Refining a minibinder against an acyl-CoA thioester hydrolase

The target is an acyl-CoA thioester hydrolase from Streptosporangiales: MVESTPPDGTPPDGTPPERTPPERHIFPRAVRFGDIDSQGHVNNVRFLDYLEDARFGMLSLDPYVAGDEPFKGLVVTRHEIDYRRPLGFRAQPVRVETWVTEIRAVRFTLQYEIRDDEGLYVTAKSVMAAFDVERAAPRRLTENELTILKRYAAE

The starting design is an 87-residue minibinder: GEPVIVDVEVNGRRLRLDAETLDPEEVRGLSREEARELAEEIFRQLFERDVLSTRIAQSVVDALRPYFSPEEMLEILKRARERHERR

Structure prediction before any mutation:
Amino acid sequence: MVESTPPDGTPPDGTPPERTPPERHIFPRAVRFGDIDSQGHVNNVRFLDYLEDARFGMLSLDPYVAGDEPFKGLVVTRHEIDYRRPLGFRAQPVRVETWVTEIRAVRFTLQYEIRDDEGLYVTAKSVMAAFDVERAAPRRLTENELTILKRYAAE
Amino acid sequence: GEPVIVDVEVNGRRLRLDAETLDPEEVRGLSREEARELAEEIFRQLFERDVLSTRIAQSVVDALRPYFSPEEMLEILKRARERHERR
């Protein structure tokens, strides 16, 4: 290996922080034998399931368990996925870490990392659109939905 | 964390399951109707014991993925809560 590694990201002494990093939603996801392809690694297509499962936890289960309403209709309009390091079968779950990078009146953007303490396996983005199923049209995010999203957004 | 053990009977079969780390193999071979009964009873016990969390619910959702989508599992969870609260 001859590739240069950039310096670590330690801030200079005395520099004020520019902003508080967003809280990340943490979803531990089992790596199942059925996820593994013939090369011994999680099949790239299966990572979309990991992202979907994380969104379900963040946007449906967490609110429901907390006594709030789950998000209403949402659709994914775009995924961007970078496969950084092969993820092999293991007994320990990986973490899907999710946060919010952009909020608009009718859409928002999620950022993800799939990782453990040893490495970063996948980075991804999803553009989510709020959708009114009965009207078949875009809808505004509700106040409750905005409150949930803002928890995971940088201030 | 401590295991969250649930004992469930479905169609005369007794299952002893750890809801935090539910394995799809432990629930293999059920009919769809039996899988629904299992899910409802697991959630009912979790509500009764006041130990339901997102992590535990997700474990159940993941293990029953061959039978139900996550959205269907949310509806099963809601029905189990409603039935619990009526008692």
């Amino acid at each position: 290996m001859v590739e240069s590694t950039p310096p670590d990201g330690t801030p200079p002494d005395g520099t004020p922080p520019e902003r508080t990093p967003p809280e990340r939603h943490i979803f531990p996801r089992a790596v199942r034998f059925g996820d593994i392809d013939s090369q011994g690694h999680v099949n790239n297509v299966r990572f979309l399931d990991y992202l979907e499962d994380a969104r379900f936890g963040m946007l449906s289960l967490d609110p429901y368990v907390a006594g709030d309403e789950p998000f209403k209709g949402l659709v994914v309009t775009r995924h961007e996925i970078d496969y950084r390091r092969p993820l092999g079968f293991r007994a320990q779950p990986v973490r899907v870490e999710t946060w919010v990078t952009e909020i608009r009146a009718v859409r928002f953007t999620l950022q993800y990392e799939i990782r453990d303490d040893e490495g970063l396996y996948v980075t991804a983005k999803s553009v989510m659109a709020a959708f009114d199923v009965e009207r078949a049209a875009p809808r505004r995010l509700t106040e409750n939905e905005l409150t949930i999203l803002k928890r995971y957004a940088a201030e | 964390g401590e295991p969250v053990i649930v004992d469930v009977e479905v169609n005369g079969r007794r299952l002893r399951l750890d809801a935090e780390t539910l394995d799809p193999e432990e629930v293999r071979g059920l009919s769809r109707e039996e899988a629904r009964e299992l899910a409802e009873e697991i959630f009912r016990q979790l509500f009764e014991r006041d130990v339901l969390s997102t992590r535990i619910a997700q474990s159940v959702v993941d293990a029953l993925r061959p039978y139900f989508s996550p959205e269907e599992m949310l509806e099963i969870l809601k029905r189990a809560r409603e039935r619990h609260e009526r008692r």

The site centers on a helical stretch of the target, with acidic Glu52 and Asp53, hydrophobic Phe56 and Leu61, then Asp62, Tyr64 and Val65. Nearby lie the target's strand residues Phe27, Pro28 and Arg29 and loop residues Arg32 and Pro70. The binder faces this surface with its second and third helices and a loop.

All structures and binding outcomes here are computed, and none has been measured. Each candidate carries one substitution and is compared with the current lead, initially the starting design.

The first candidate changes binder Arg81 to Phe, on the third helix, where the arginine rests against target Tyr64. This is predicted to diminish binding sharply. The model cannot place the binder reliably, so there are no new contacts to inspect. A rigid ring may be a poor substitute for a long, flexible, charged side chain here.

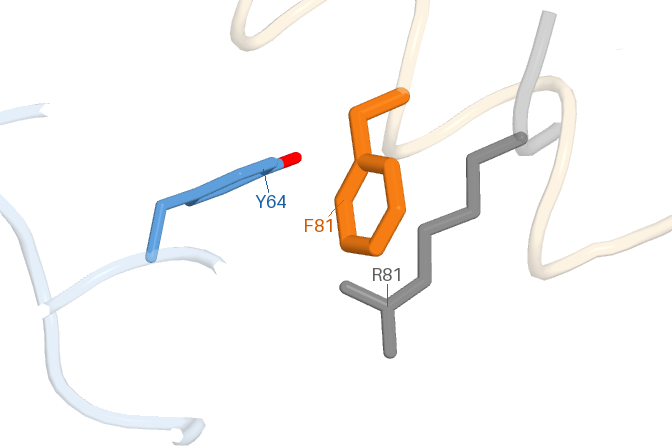
Binder Arg81 to Phe beside target Tyr64, with the old side chain in gray, the new one in orange and target residues in blue. Dashes in these pictures mark polar contacts in a single prediction; the description keeps to bonds found in a majority of the models.

On the second helix, binder Asp62 sits close to the like charge of target Asp53. Changing Asp62 to Gly leaves predicted binding about the same. The glycine only grazes target Arg32. Any relief from repulsion may be offset by glycine's low helix propensity and lack of a side chain.

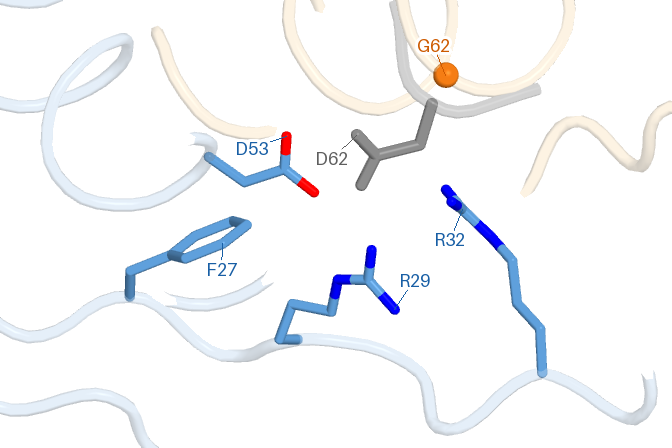
Binder Asp62 to Gly, with target Phe27, Arg29, Arg32 and Asp53.

Binder Pro70, on the third helix, lies against target Phe56. Substituting Pro70 to Ile is predicted to diminish binding, and no dependable bound structure emerges. Both residues are nonpolar, so proline's compact shape or backbone constraint may be what matters.

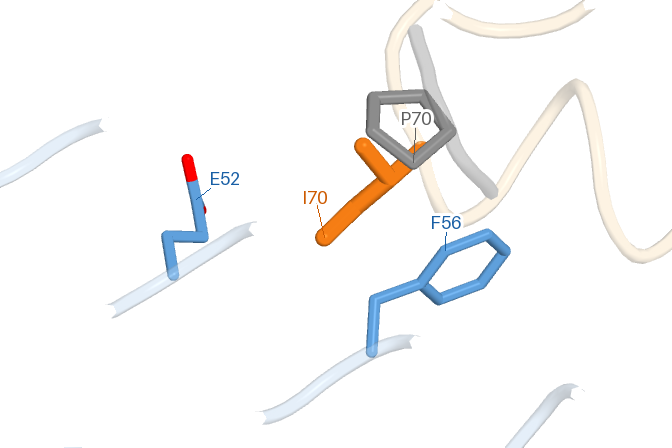
Binder Pro70 to Ile, with target Glu52 and Phe56.

Next comes binder Arg55 to Lys, at a second-helix position with no consistent target contact. Predicted binding is essentially unchanged. Lysine finds no steady partner either, and binder Thr54 loses its contact with target Leu61 at no evident cost.

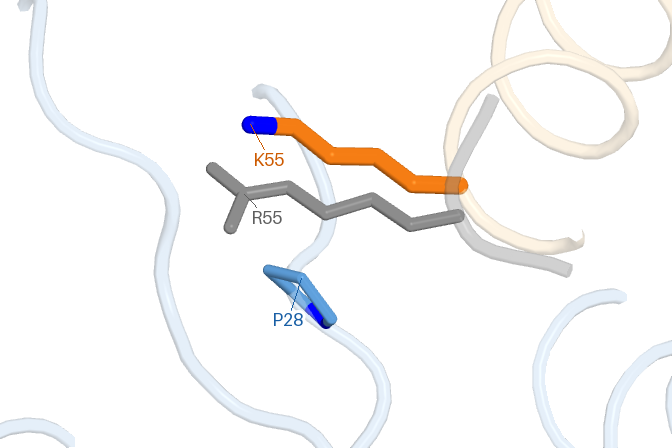
Binder Arg55 to Lys, near target Pro28.

Another candidate takes the same unengaged Arg55 to Asn, and is predicted neither to boost nor to diminish binding. Asparagine just brushes target Pro28. With both length and charge apparently dispensable, this position seems peripheral.

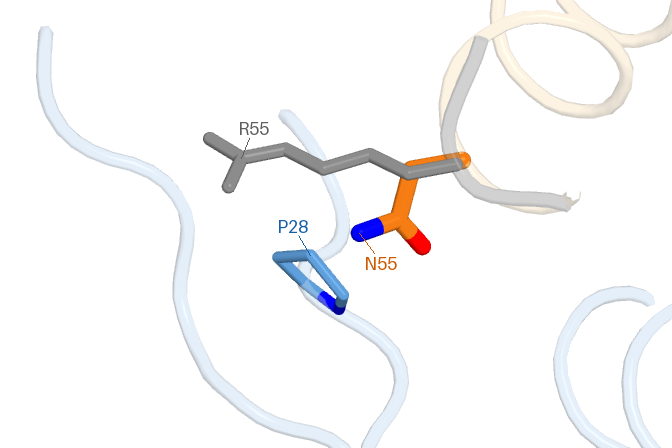
Binder Arg55 to Asn, near target Pro28.

The neighboring binder Thr54 touches target Leu61 and hydrogen bonds to target Asp62. Changing Thr54 to Asp is predicted to diminish binding. The new carboxylate presses against target Asp62, and binder Val61 loses contact with target Phe56. Trading a hydrogen bond for repulsion between two acids is the likely cause.

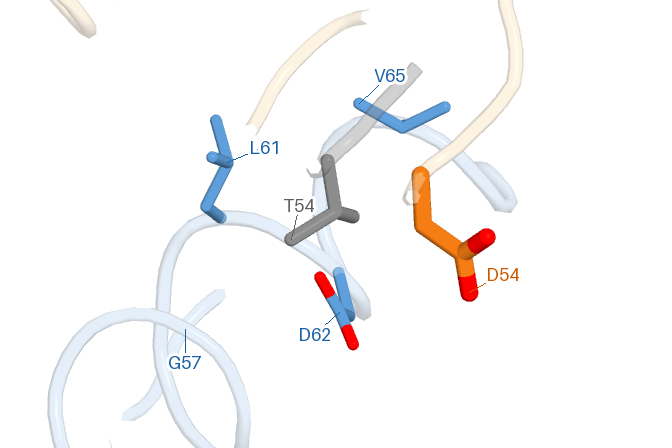
Binder Thr54 to Asp, with target Gly57, Leu61, Asp62 and Val65.

Binder Asp62 to Ser revisits the acid beside target Asp53. Predicted binding holds level, although the serine residue hydrogen bonds to target Arg32 through both backbone and side chain. Exposed polar groups give up bonds to water when they pair, which may explain why these bring little.

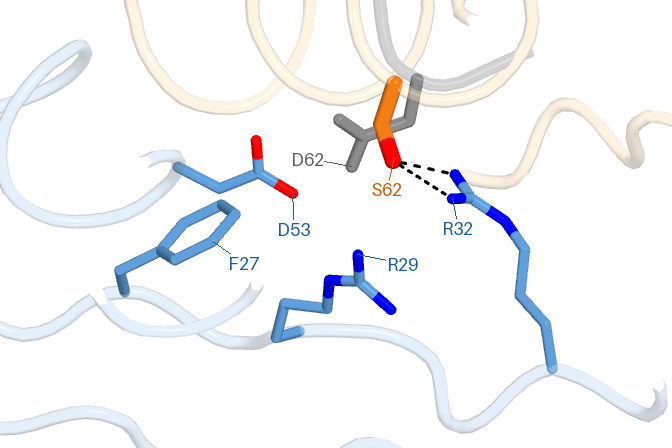
Binder Asp62 to Ser, with target Phe27, Arg29, Arg32 and Asp53.

On the third helix, binder Lys78 leans on target Tyr64. With Lys78 to Ile, predicted binding hardly moves. Isoleucine keeps that contact, and binder Arg81 gains a hydrogen bond to the tyrosine's backbone. The useful part of the lysine is probably its hydrocarbon stem, which isoleucine can mimic.

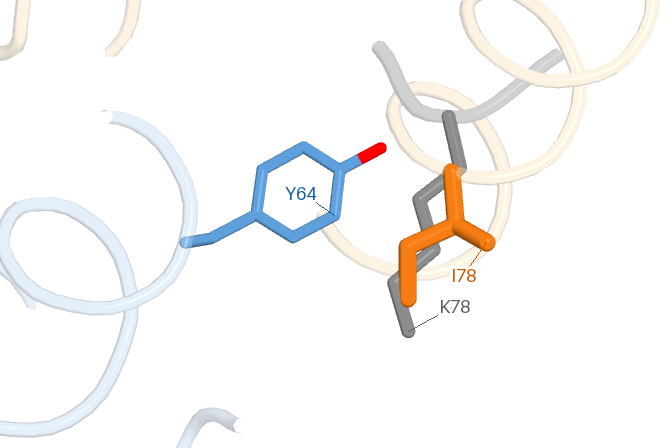
Binder Lys78 to Ile, beside target Tyr64.

The following candidate changes binder Arg81 to Ser, again at the contact with target Tyr64. It is predicted to diminish binding, and the binder's placement becomes uncertain. Serine is presumably too short to reach the tyrosine, and the phenylalanine result suggests that bulk alone is not the answer.

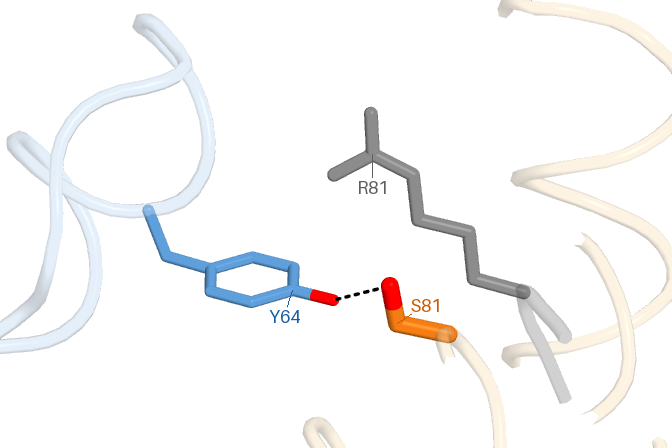
Binder Arg81 to Ser, beside target Tyr64.

Binder Leu74, also on the third helix, nestles among target Phe56, Tyr64 and Pro70. Leu74 to Val is predicted to diminish binding severely, and yields no trustworthy model of the complex. Valine is shorter and branches next to the backbone, so it probably underfills this hydrophobic patch and suits the helix less well.

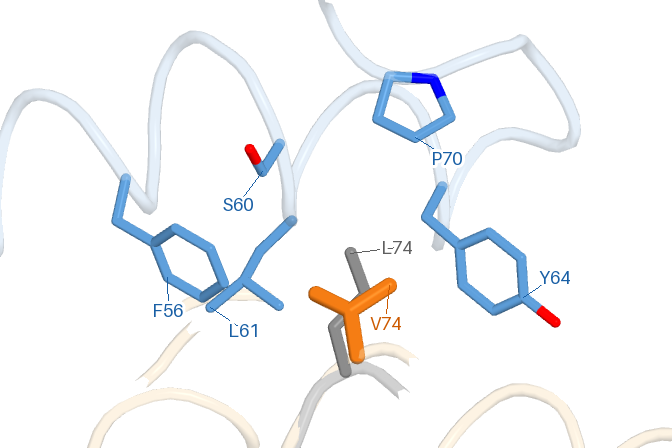
Binder Leu74 to Val, with target Phe56, Ser60, Leu61, Tyr64 and Pro70.

Binder Thr54 to Ser removes a methyl group from the residue that meets target Leu61 and Asp62. This is predicted to boost binding, and the candidate becomes the current lead. Serine gives up the leucine contact but keeps the hydrogen bond and sits snugly against target Asp62. The smaller residue may let the hydroxyl approach more comfortably, offering the acid a donor where aspartate offered repulsion.

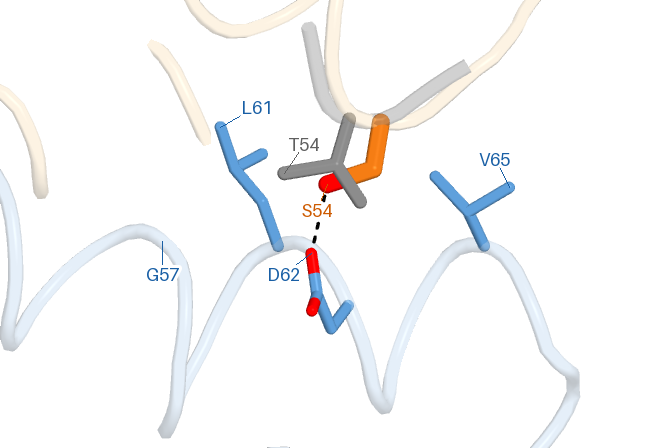
Binder Thr54 to Ser, with target Gly57, Leu61, Asp62 and Val65.

With Ser54 in place, binder Leu77 to Phe alters another third-helix contact with target Tyr64. The substitution is predicted to diminish binding greatly. Phenylalanine reaches target Val65 as well as Tyr64, but binder Gln58 loses a hydrogen bond to the backbone of target Gly57, and binder Leu74 parts from target Pro70. The larger ring seems to push the surrounding interface out of position.

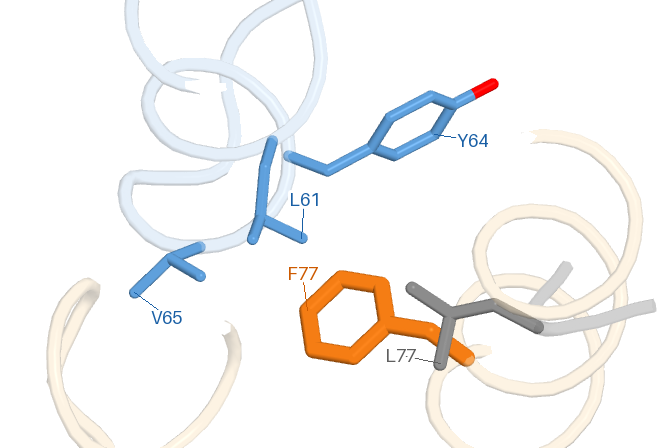
Binder Leu77 to Phe, with target Leu61, Tyr64 and Val65.

Binder Arg65, on the second helix, forms salt bridges with target Glu52 and Asp53. Changing Arg65 to Lys is predicted to boost binding, so it joins Ser54 in the current lead. Lysine keeps only the bridge to Asp53 and comes near the like charge of target Arg29. Meanwhile, the hydrogen bond from binder Gln58 moves from the backbone of target Gly57 to that of Asp53. The helix may settle better, but these contacts do not clearly explain the gain.

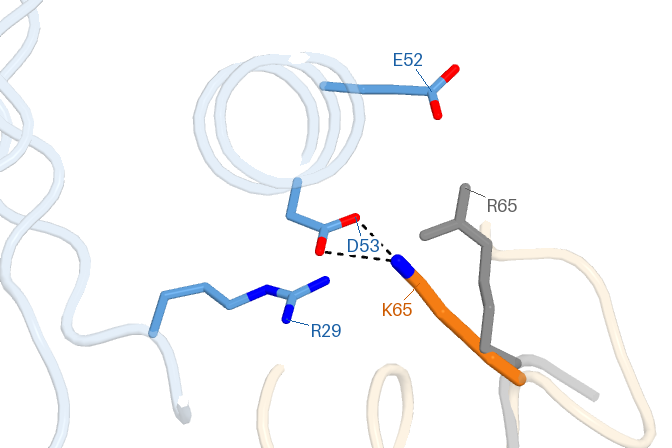
Binder Arg65 to Lys, with target Arg29, Glu52 and Asp53.

In the binder's loop, Pro24 rests against target Arg32. For Pro24 to Leu, binding is predicted to diminish steeply. Leucine makes no lasting contact, and binder Ser54, Gln58 and Arg81 lose their hydrogen bonds to the target backbone. Such widespread losses suggest that proline's rigidity helps seat the whole binder.

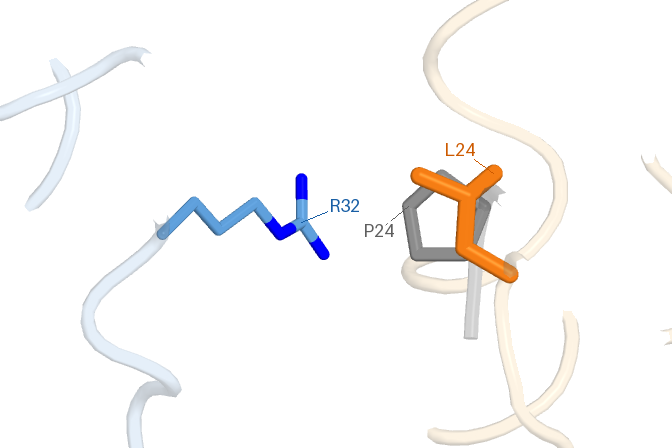
Binder Pro24 to Leu, near target Arg32.

In the current lead, binder Arg81 both touches target Tyr64 and hydrogen bonds to its backbone. Arg81 to Trp is predicted to diminish binding drastically, leaving no reliable binding arrangement. Like phenylalanine and serine, tryptophan probably cannot reproduce arginine's combination of flexible reach and a charged, hydrogen-bonding tip.

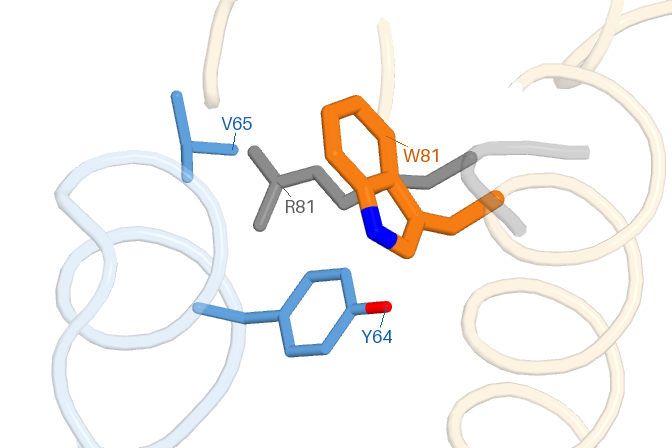
Binder Arg81 to Trp, with target Tyr64 and Val65.

Binder Asp62, still close to target Asp53, is now changed to Leu. The substitution is predicted to boost binding and is carried forward. Leucine lies against target Phe27 and Asp53, the backbone of binder Leu22 gains a hydrogen bond to target Arg32, and binder Lys65 is no longer close to target Arg29. Glycine and serine also removed the charge, without benefit, so the added hydrophobic contact is the likelier cause, although they were tested on an earlier lead.

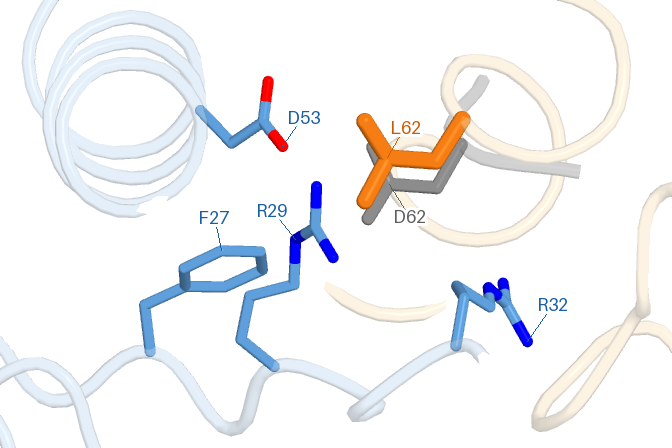
Binder Asp62 to Leu, with target Phe27, Arg29, Arg32 and Asp53.

The best design overall combines Thr54 to Ser, Arg65 to Lys and Asp62 to Leu. It has a confidently modelled interface and is predicted to bind far better than the starting design.

Its sequence is: GEPVIVDVEVNGRRLRLDAETLDPEEVRGLSREEARELAEEIFRQLFERDVLSSRIAQSVVLALKPYFSPEEMLEILKRARERHERR

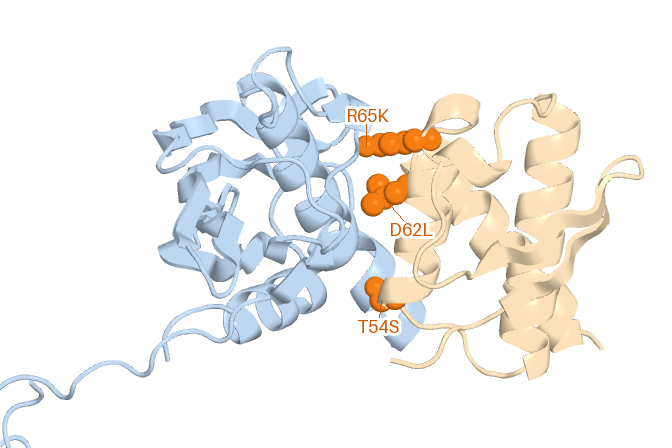
The final complex, with the target in pale blue, the binder in pale orange and the side chains that differ from the start as orange spheres.

For this target, the predictions favor closely fitted nonpolar contacts over Phe56, Leu61 and Tyr64. Binder Pro70, Leu74, Leu77 and Arg81 appear to carry much of this surface, alongside the untested Ala57, Gln58 and Val61, while binder Pro24 supports the loop at target Arg32. Around that core, the binder does best with a small hydroxyl at position 54 facing target Asp62, a leucine at 62 reaching target Phe27, and a lysine at 65 paired with target Asp53. Binder positions 55 and 78 tolerate the changes tried.

The predictions argue against an acid at binder position 54, a shorter side chain at 74 or 81, an aromatic ring at 77 or 81, and replacing Pro24 or Pro70. An extra contact or hydrogen bond is not enough by itself, and seems to help only when the rest of the interface stays seated.